Designing a nanobody against a DUF4087 domain-containing protein

The target is a DUF4087 domain-containing protein from Alphaproteobacteria: MPGLSILFFLLASPLETRCGWLDNPSPANWWLTDRDGEWVLMLQGAHDRNGFIDAPWDTGAGDWVETNGSYGYGCGCFIGSVDPATGWATSVIRVQPLPLAQCRQDPALPPR

The starting nanobody, numbered sequentially along its chain, is: EVQLVESGGGLVQAGGSLRLSCVASGITSDLNFMAWYRQPPGNERDWVATIIKPITTYADSVKGRFTVSRDNAKNTLYLQMNSLEPEDTATYYCWDMKRNIWGQGTLVTVSS

Here is the predicted structure of the unmutated complex.
Amino acid sequence: MPGLSILFFLLASPLETRCGWLDNPSPANWWLTDRDGEWVLMLQGAHDRNGFIDAPWDTGAGDWVETNGSYGYGCGCFIGSVDPATGWATSVIRVQPLPLAQCRQDPALPPR
Amino acid sequence: EVQLVESGGGLVQAGGSLRLSCVASGITSDLNFMAWYRQPPGNERDWVATIIKPITTYADSVKGRFTVSRDNAKNTLYLQMNSLEPEDTATYYCWDMKRNIWGQGTLVTVSS
Repeated sequence: MPGLSILFFLLASPLETRCGWLDNPSPANWWLTDRDGEWVLMLQGAHDRNGFIDAPWDTGAGDWVETNGSYGYGCGCFIGSVDPATGWATSVIRVQPLPLAQCRQDPALPPR
Repeated sequence: EVQLVESGGGLVQAGGSLRLSCVASGITSDLNFMAWYRQPPGNERDWVATIIKPITTYADSVKGRFTVSRDNAKNTLYLQMNSLEPEDTATYYCWDMKRNIWGQGTLVTVSS
């Protein structure tokens, strides 16, 4: 039988925009809760390099609810990619703060 | 209503061990976004360990000596503390980071 050479293309993770509750309850701990669950952006003491630390944030910041000194939560989106098996963002390109109303009015999100 | 109750603190000699328990009560606890903090006498509350989904991270000062585990059937988070030093003397708190609920704390005193 003739040999068949199969060229495997490595597909880059698709860039997505994910929007929901943006949590920073303590230093270096960030995640976003959307309709699909929680996506870890940053975890204190972890060695991950998904770009979150250096990602630009859009101006015109949304509202912020302080729950622990200046830490707390807001509403926002991030542009990047995730690994559903781990619940981590694998890339973070940009963060877009949003007004709290956008998350509070979204029935797919847990109420806050 | 979710409550967190820490227990297992006490007086122990340097080099000894203790296991702290944090029992979550209420119908919505999932123990997937939890942390241990400690407050030494006269000092600020310091981070000890975080568990987010399957990943646990530790402050450098406790790495290798402290271990976080959980028993979901009992809704209990544990902090196993080995090779205790006098500098570990503090009130230890567990924190449900998703719900922003703190326990009342349990005092650990390590004597030299």

Every structure and outcome here comes from computational prediction, and none from a laboratory measurement.

What does arginine in place of the binder's Lys53, in CDR2, do? It comes out behind in the prediction. The positive charge is preserved, but neither version is placed reliably on the target, so contacts cannot explain the difference.

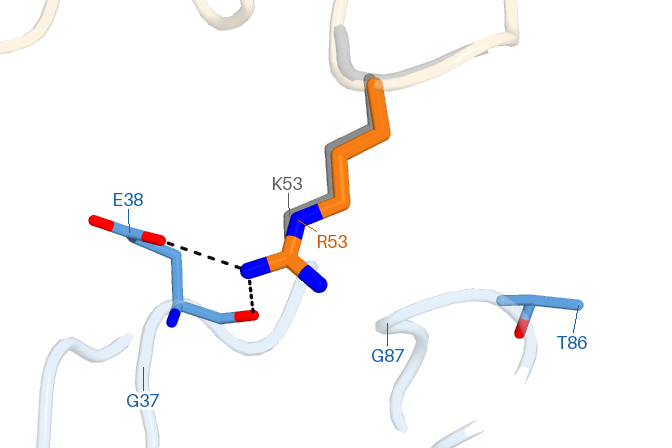
Arginine (orange) in place of Lys53 (gray), with target residues including Glu38 and Thr86 in blue. These views use one predicted model apiece and draw its polar contacts as dashes; some don't hold up in repeat predictions, and the text doesn't count them.

How does the binder fare with tryptophan in place of Thr57 in CDR2 and tyrosine in place of Met97 in CDR3? The pair brings a predicted loss. Aromatic rings offer more surface to bury, yet the nanobody's position remains uncertain.

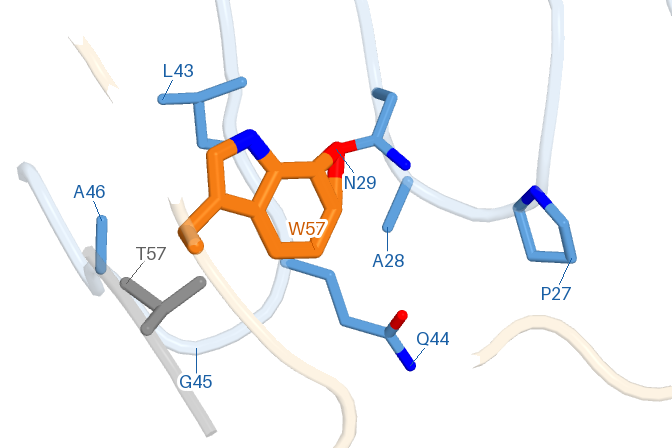
Tryptophan in place of Thr57, with the target's Asn29, Leu43 and Gln44.

What about threonine in place of Phe33 in CDR1, with aspartate in place of Thr57? This variant also falls behind in the prediction. It loses a ring and adds a charge, and with no dependable model of the complex, neither change can be singled out.

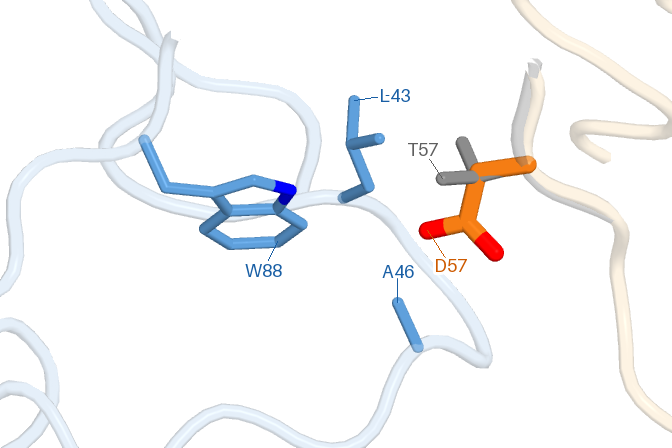
Aspartate in place of Thr57, the old binder overlaid on the new pose, with the target's Leu43, Ala46 and Trp88.

Does a hydrophobic isoleucine in place of Lys53 suit the binder? The result is a predicted loss. Removing the charge leaves the placement unresolved, with no trustworthy contacts to read.

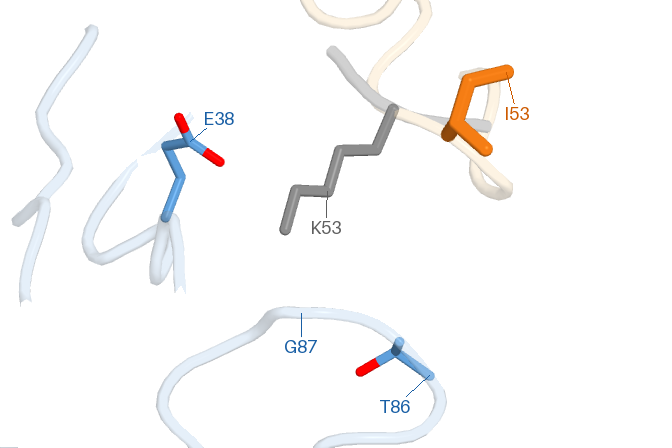
Isoleucine in place of Lys53, with the target's Glu38, Thr86 and Gly87.

What comes of serine in place of Thr50 and valine in place of Ile55, both in CDR2? The prediction is about level. Each side chain sheds a carbon while keeping its character, the docking stays uncertain, and the starting design remains the current lead.

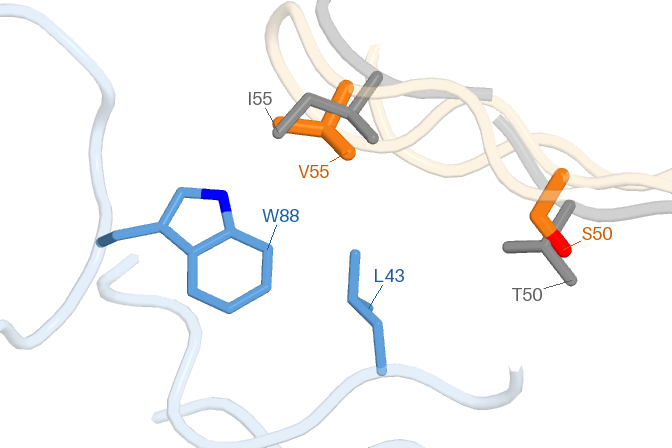
Serine in place of Thr50 and valine in place of Ile55, with the target's Leu43 and Trp88.

And aspartate in place of the binder's Ile55? It comes out far ahead in the prediction and becomes the current lead. The nanobody now takes a definite position, with Asp55 hydrogen-bonded to the target's Trp88. A carboxylate can accept a bond from the tryptophan ring's NH, as isoleucine and valine cannot, which may help settle CDR2.

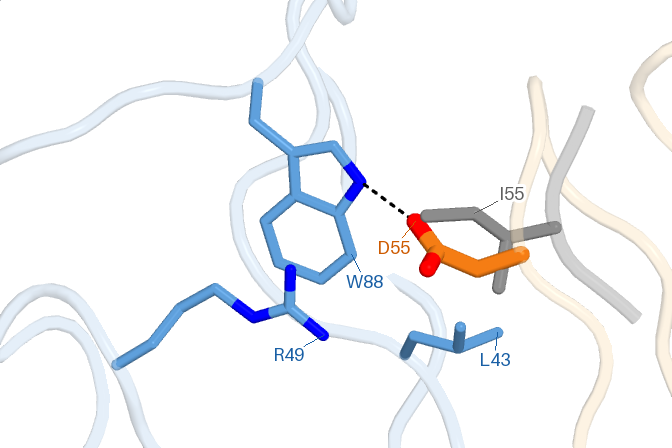
Aspartate in place of Ile55, with the target's Leu43, Arg49 and Trp88.

With Asp55 present, what does arginine in place of Lys53 do? It causes a large predicted loss. Lysine lies against the target's Glu38, Val40 and Gly87, forming a salt bridge with Glu38 and a hydrogen bond to its backbone. With arginine the placement becomes uncertain again, suggesting that positive charge alone is not enough here.

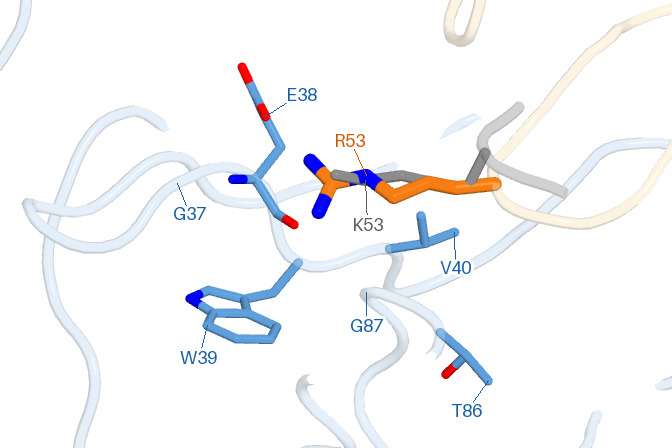
Arginine in place of Lys53, overlaid on the earlier pose, with the target's Glu38, Val40 and Gly87.

What follows from alanine in place of Pro54 in CDR2 and leucine in place of Met97 in CDR3? The predicted gain is large, and both are carried forward. Pro54 only grazes the target's Thr86, and alanine makes no consistent contact. Met97 rests on the target's Trp31, whereas leucine brushes Pro25, Ser26, Asn29 and Trp31.

These light touches explain little, and the benefit may lie in how neighbours settle. The binder's Trp95 now meets the target's Asn68, its Asn100 bonds to the backbone of the target's Thr67, and its Lys98 shifts its packing from the target's Glu38 to Trp31. Neither substitution can take the credit alone.

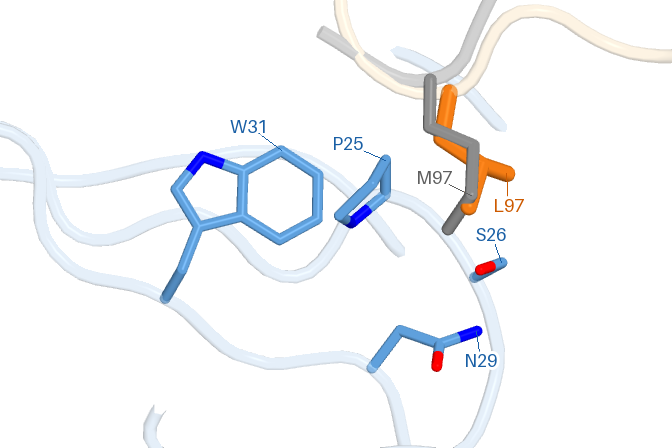
Leucine in place of Met97, with the target's Pro25, Ser26, Asn29 and Trp31.

How does leucine in place of Lys98, in CDR3, compare? It lands far behind in the prediction. Lysine both leans on the target's Trp31 and forms a salt bridge with Glu38. Leucine touches both, and the binder's Leu97 gains packing on the target's Pro25, but the charge pair is gone, which is the likely cost.

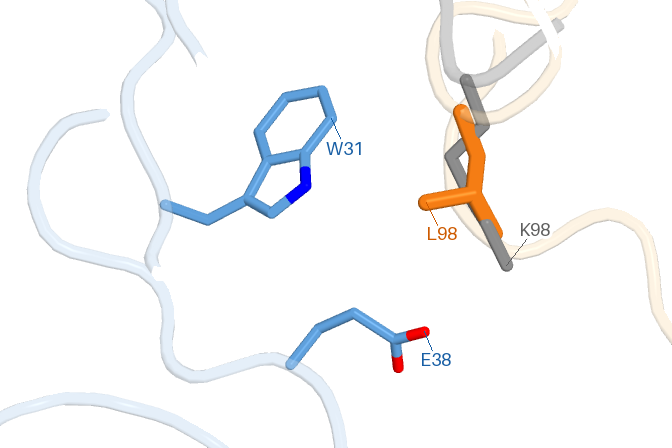
Leucine in place of Lys98, with the target's Trp31 and Glu38.

What if the binder takes isoleucine in place of Asp55 and methionine in place of Leu97? A large predicted loss follows. Asp55 by now has a salt bridge to the target's Arg49 as well as its bond to Trp88, while isoleucine offers only nonpolar contact with Leu43 and Trp88. Methionine sits against the target's Pro25, Asn29 and Trp31, but the binder's Ile52 and Trp95 lose packing. The missing polar bonds plausibly matter, though this round does not isolate them.

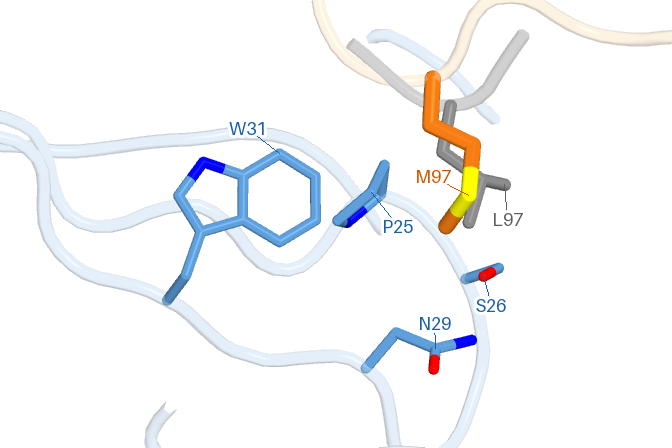
Methionine in place of Leu97, with the target's Pro25, Ser26, Asn29 and Trp31.

How do arginine in place of Lys53 and arginine in place of Asp55 fare together? The prediction puts them far behind. Arg53 keeps the backbone bond to the target's Glu38 and pairs with its charge, but loses lysine's packing on Glu38 and Val40. Arg55 stays against the target's Trp88 without the hydrogen bond, and bridges to Asp48 instead of Arg49. This round alone cannot apportion the loss.

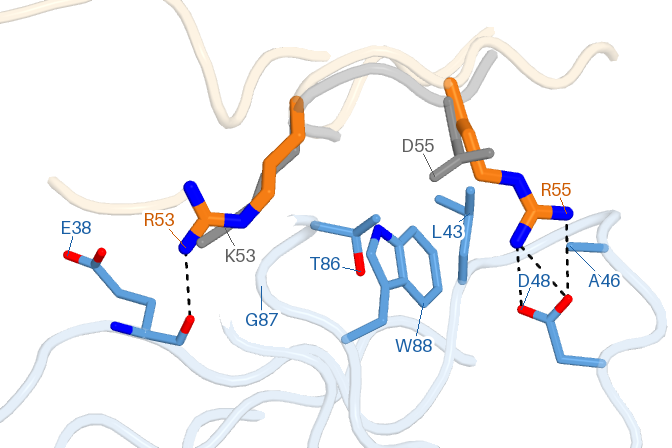
Arginines in place of Lys53 and Asp55, with the target's Glu38, Asp48 and Trp88.

What about aspartate in place of Asn100, in CDR3? It gives a large predicted loss. Asparagine hydrogen-bonds to the backbone of the target's Thr67, which aspartate hardly reaches, and the binder's Trp95 parts from the target's Asn68. An amide can donate a hydrogen bond and a carboxylate cannot, which may matter in this pose.

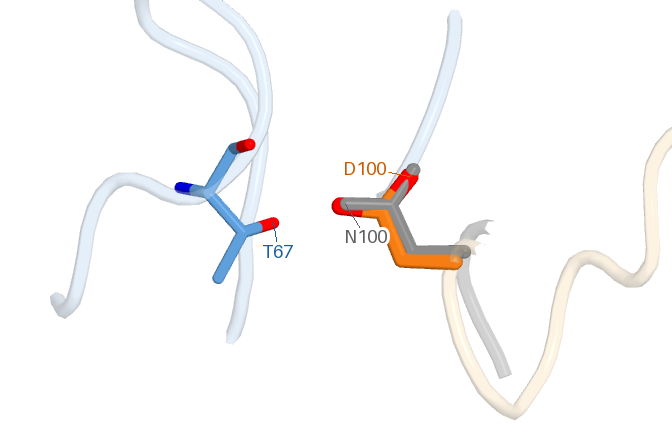
Aspartate in place of Asn100, with the target's Thr67.

What does arginine in place of Asp55 do alone? It comes out about even in the prediction, so aspartate stays. Arginine lies along the target's Leu43 and Trp88 and pairs with Asp48, apparently making up for the lost bonds to Arg49 and Trp88. Either charge can find a partner here, which points to Arg53 as the liability in the double-arginine round.

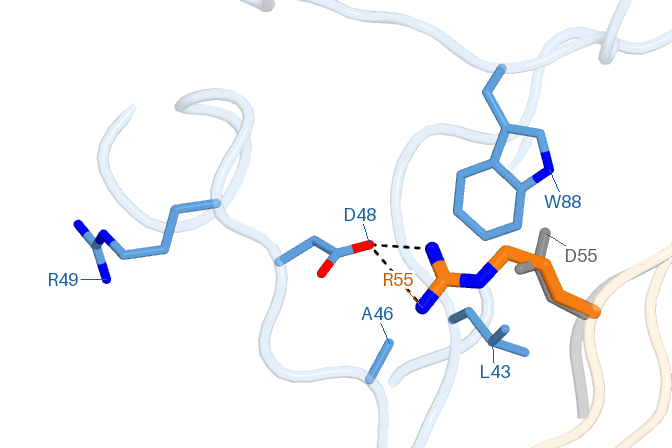
Arginine in place of Asp55, with the target's Leu43, Asp48, Arg49 and Trp88.

How does CDR2 take alanine in place of Ile52 alongside arginine in place of Lys53? The variant falls far behind in the prediction. Isoleucine covers the target's Asn29, Val40 and Leu43, while alanine reaches only Leu43. Arg53 retains the backbone bond to the target's Glu38 but none of lysine's packing. New contacts from the binder's Phe33 and Tyr37 evidently do not compensate.

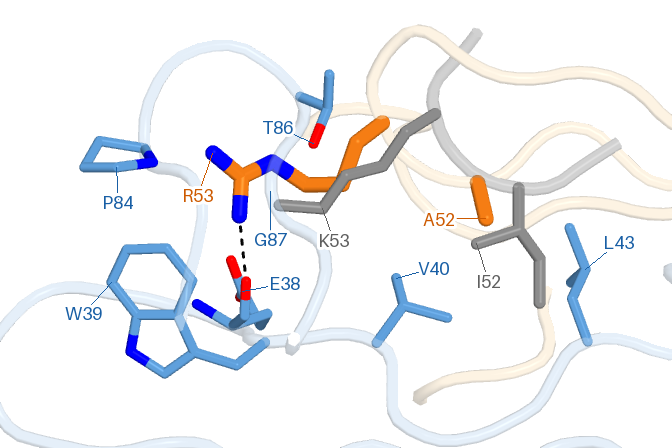
Alanine in place of Ile52 and arginine in place of Lys53, with the target's Glu38, Val40 and Leu43.

And arginine in place of Lys53 with valine in place of Thr57? The predicted loss is large. Thr57 lies against the target's Leu43, Gly45 and Ala46 and bonds to the backbone of Gln44, whereas the variant cannot be placed reliably. Valine lacks threonine's hydroxyl, but Arg53 could account for the result by itself.

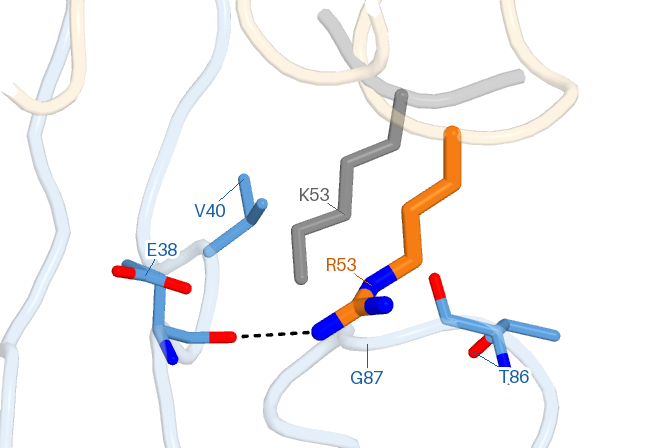
Arginine in place of Lys53, with the target's Glu38, Val40, Thr86 and Gly87.

What happens with threonine in place of Ile52 and aspartate in place of Asn100? The pair comes out ahead in the prediction and becomes the current lead. The nanobody shifts on the target. Thr52 only skims the target's Val40, Leu43 and Thr86, while Asp100 gives up the bond to the target's Thr67, bonds to Asn68 and rests on Ser26.

The binder's Phe33 gains contact with the target's Val40, its Tyr37 bonds to the target's Gln44, and its Trp47 moves from Gln44 to Ala46. Meanwhile its Thr50 leaves the target's Leu43, and its Lys53 loses the backbone bond to Glu38. Since Asp100 alone is a large predicted loss, the smaller residue at 52 probably permits a pose that suits it.

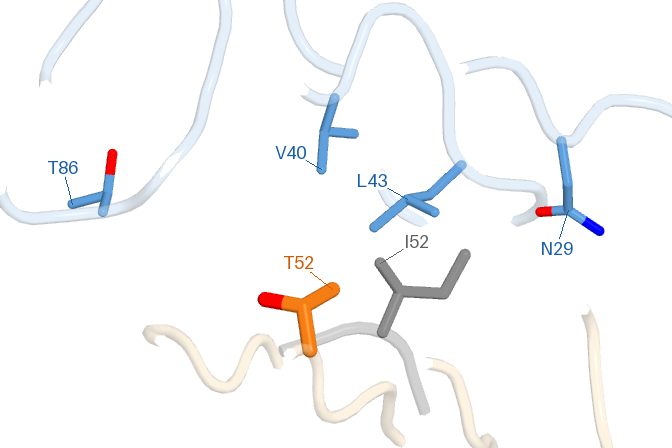
Threonine in place of Ile52, with the target's Asn29, Val40, Leu43 and Thr86.

Does glutamate in place of the binder's Asp100 change anything? It drops far behind in the prediction. The longer side chain trades the target's Ser26 and Asn68 for Pro25 and Thr67, and the pose moves. The binder's Thr57 gains contacts, but its Tyr37 loses the bond to the target's Gln44, and its Asp55 leaves Thr86. With charge unchanged, reach seems to be what counts.

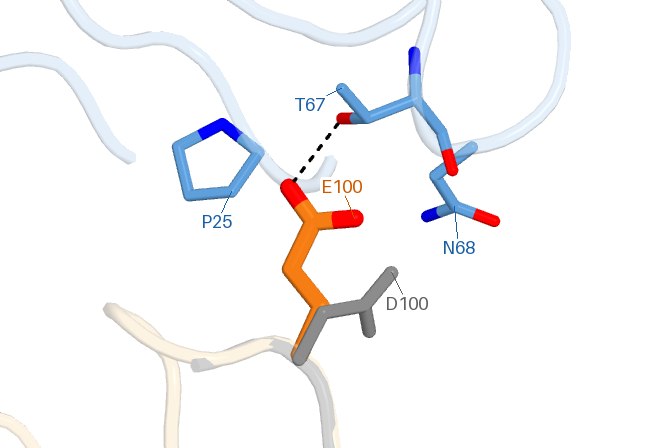
Glutamate in place of Asp100, the old binder overlaid on the new pose, with the target's Pro25, Thr67 and Asn68.

What does tyrosine in place of the binder's Leu97 bring? It brings a large predicted loss. Tyrosine keeps the main-chain bond to the target's Ser26 and the contact with Asn29, and adds packing on Leu43 and a bond to the backbone of Gln44. These contacts do not explain the loss.

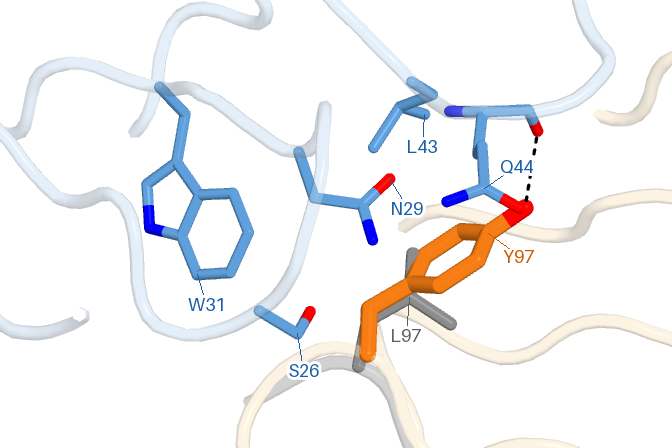
Tyrosine in place of Leu97, with the target's Ser26, Asn29, Leu43 and Gln44.

The best design overall carries Thr52, Ala54, Asp55, Leu97 and Asp100. It comes out far ahead of the start in the prediction, with a confidently modelled interface. Its sequence is: EVQLVESGGGLVQAGGSLRLSCVASGITSDLNFMAWYRQPPGNERDWVATITKADTTYADSVKGRFTVSRDNAKNTLYLQMNSLEPEDTATYYCWDLKRDIWGQGTLVTVSS

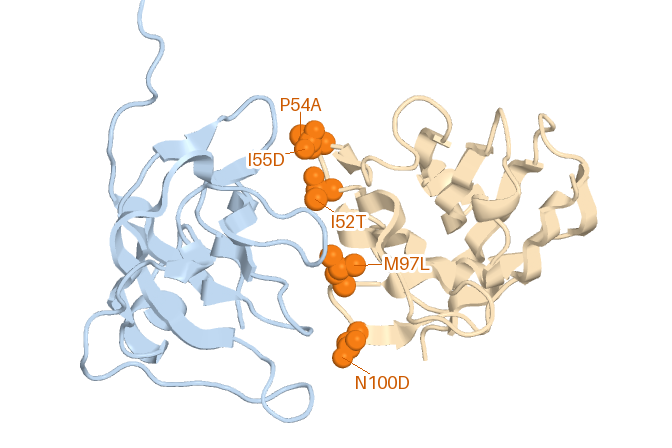
The whole final complex, with the target pale blue, the binder pale orange and the side chains that differ from the start as orange spheres.

Against this target, the predictions favor an aromatic binder face that extends into the framework. Phe33 lies on the target's Trp31, Glu38 and Val40, Tyr37 bonds to its Gln44, Trp47 covers its Gly45 and Ala46, and Trp95 meets its Ser26, Pro27 and Gln44.

In CDR2 they favor a charged residue at 55 beside the target's Trp88, with Ala54 against its Thr86 and lysine retained at 53. In CDR3 they favor Leu97 by the target's Ser26 and Asn29, Lys98 on its Trp31, and a short Asp100 bonded to its Asn68, provided the binder also has Thr52. They disfavor arginine at 53, tyrosine at 97, leucine at 98, glutamate at 100 and, probably, a purely hydrophobic residue at 55.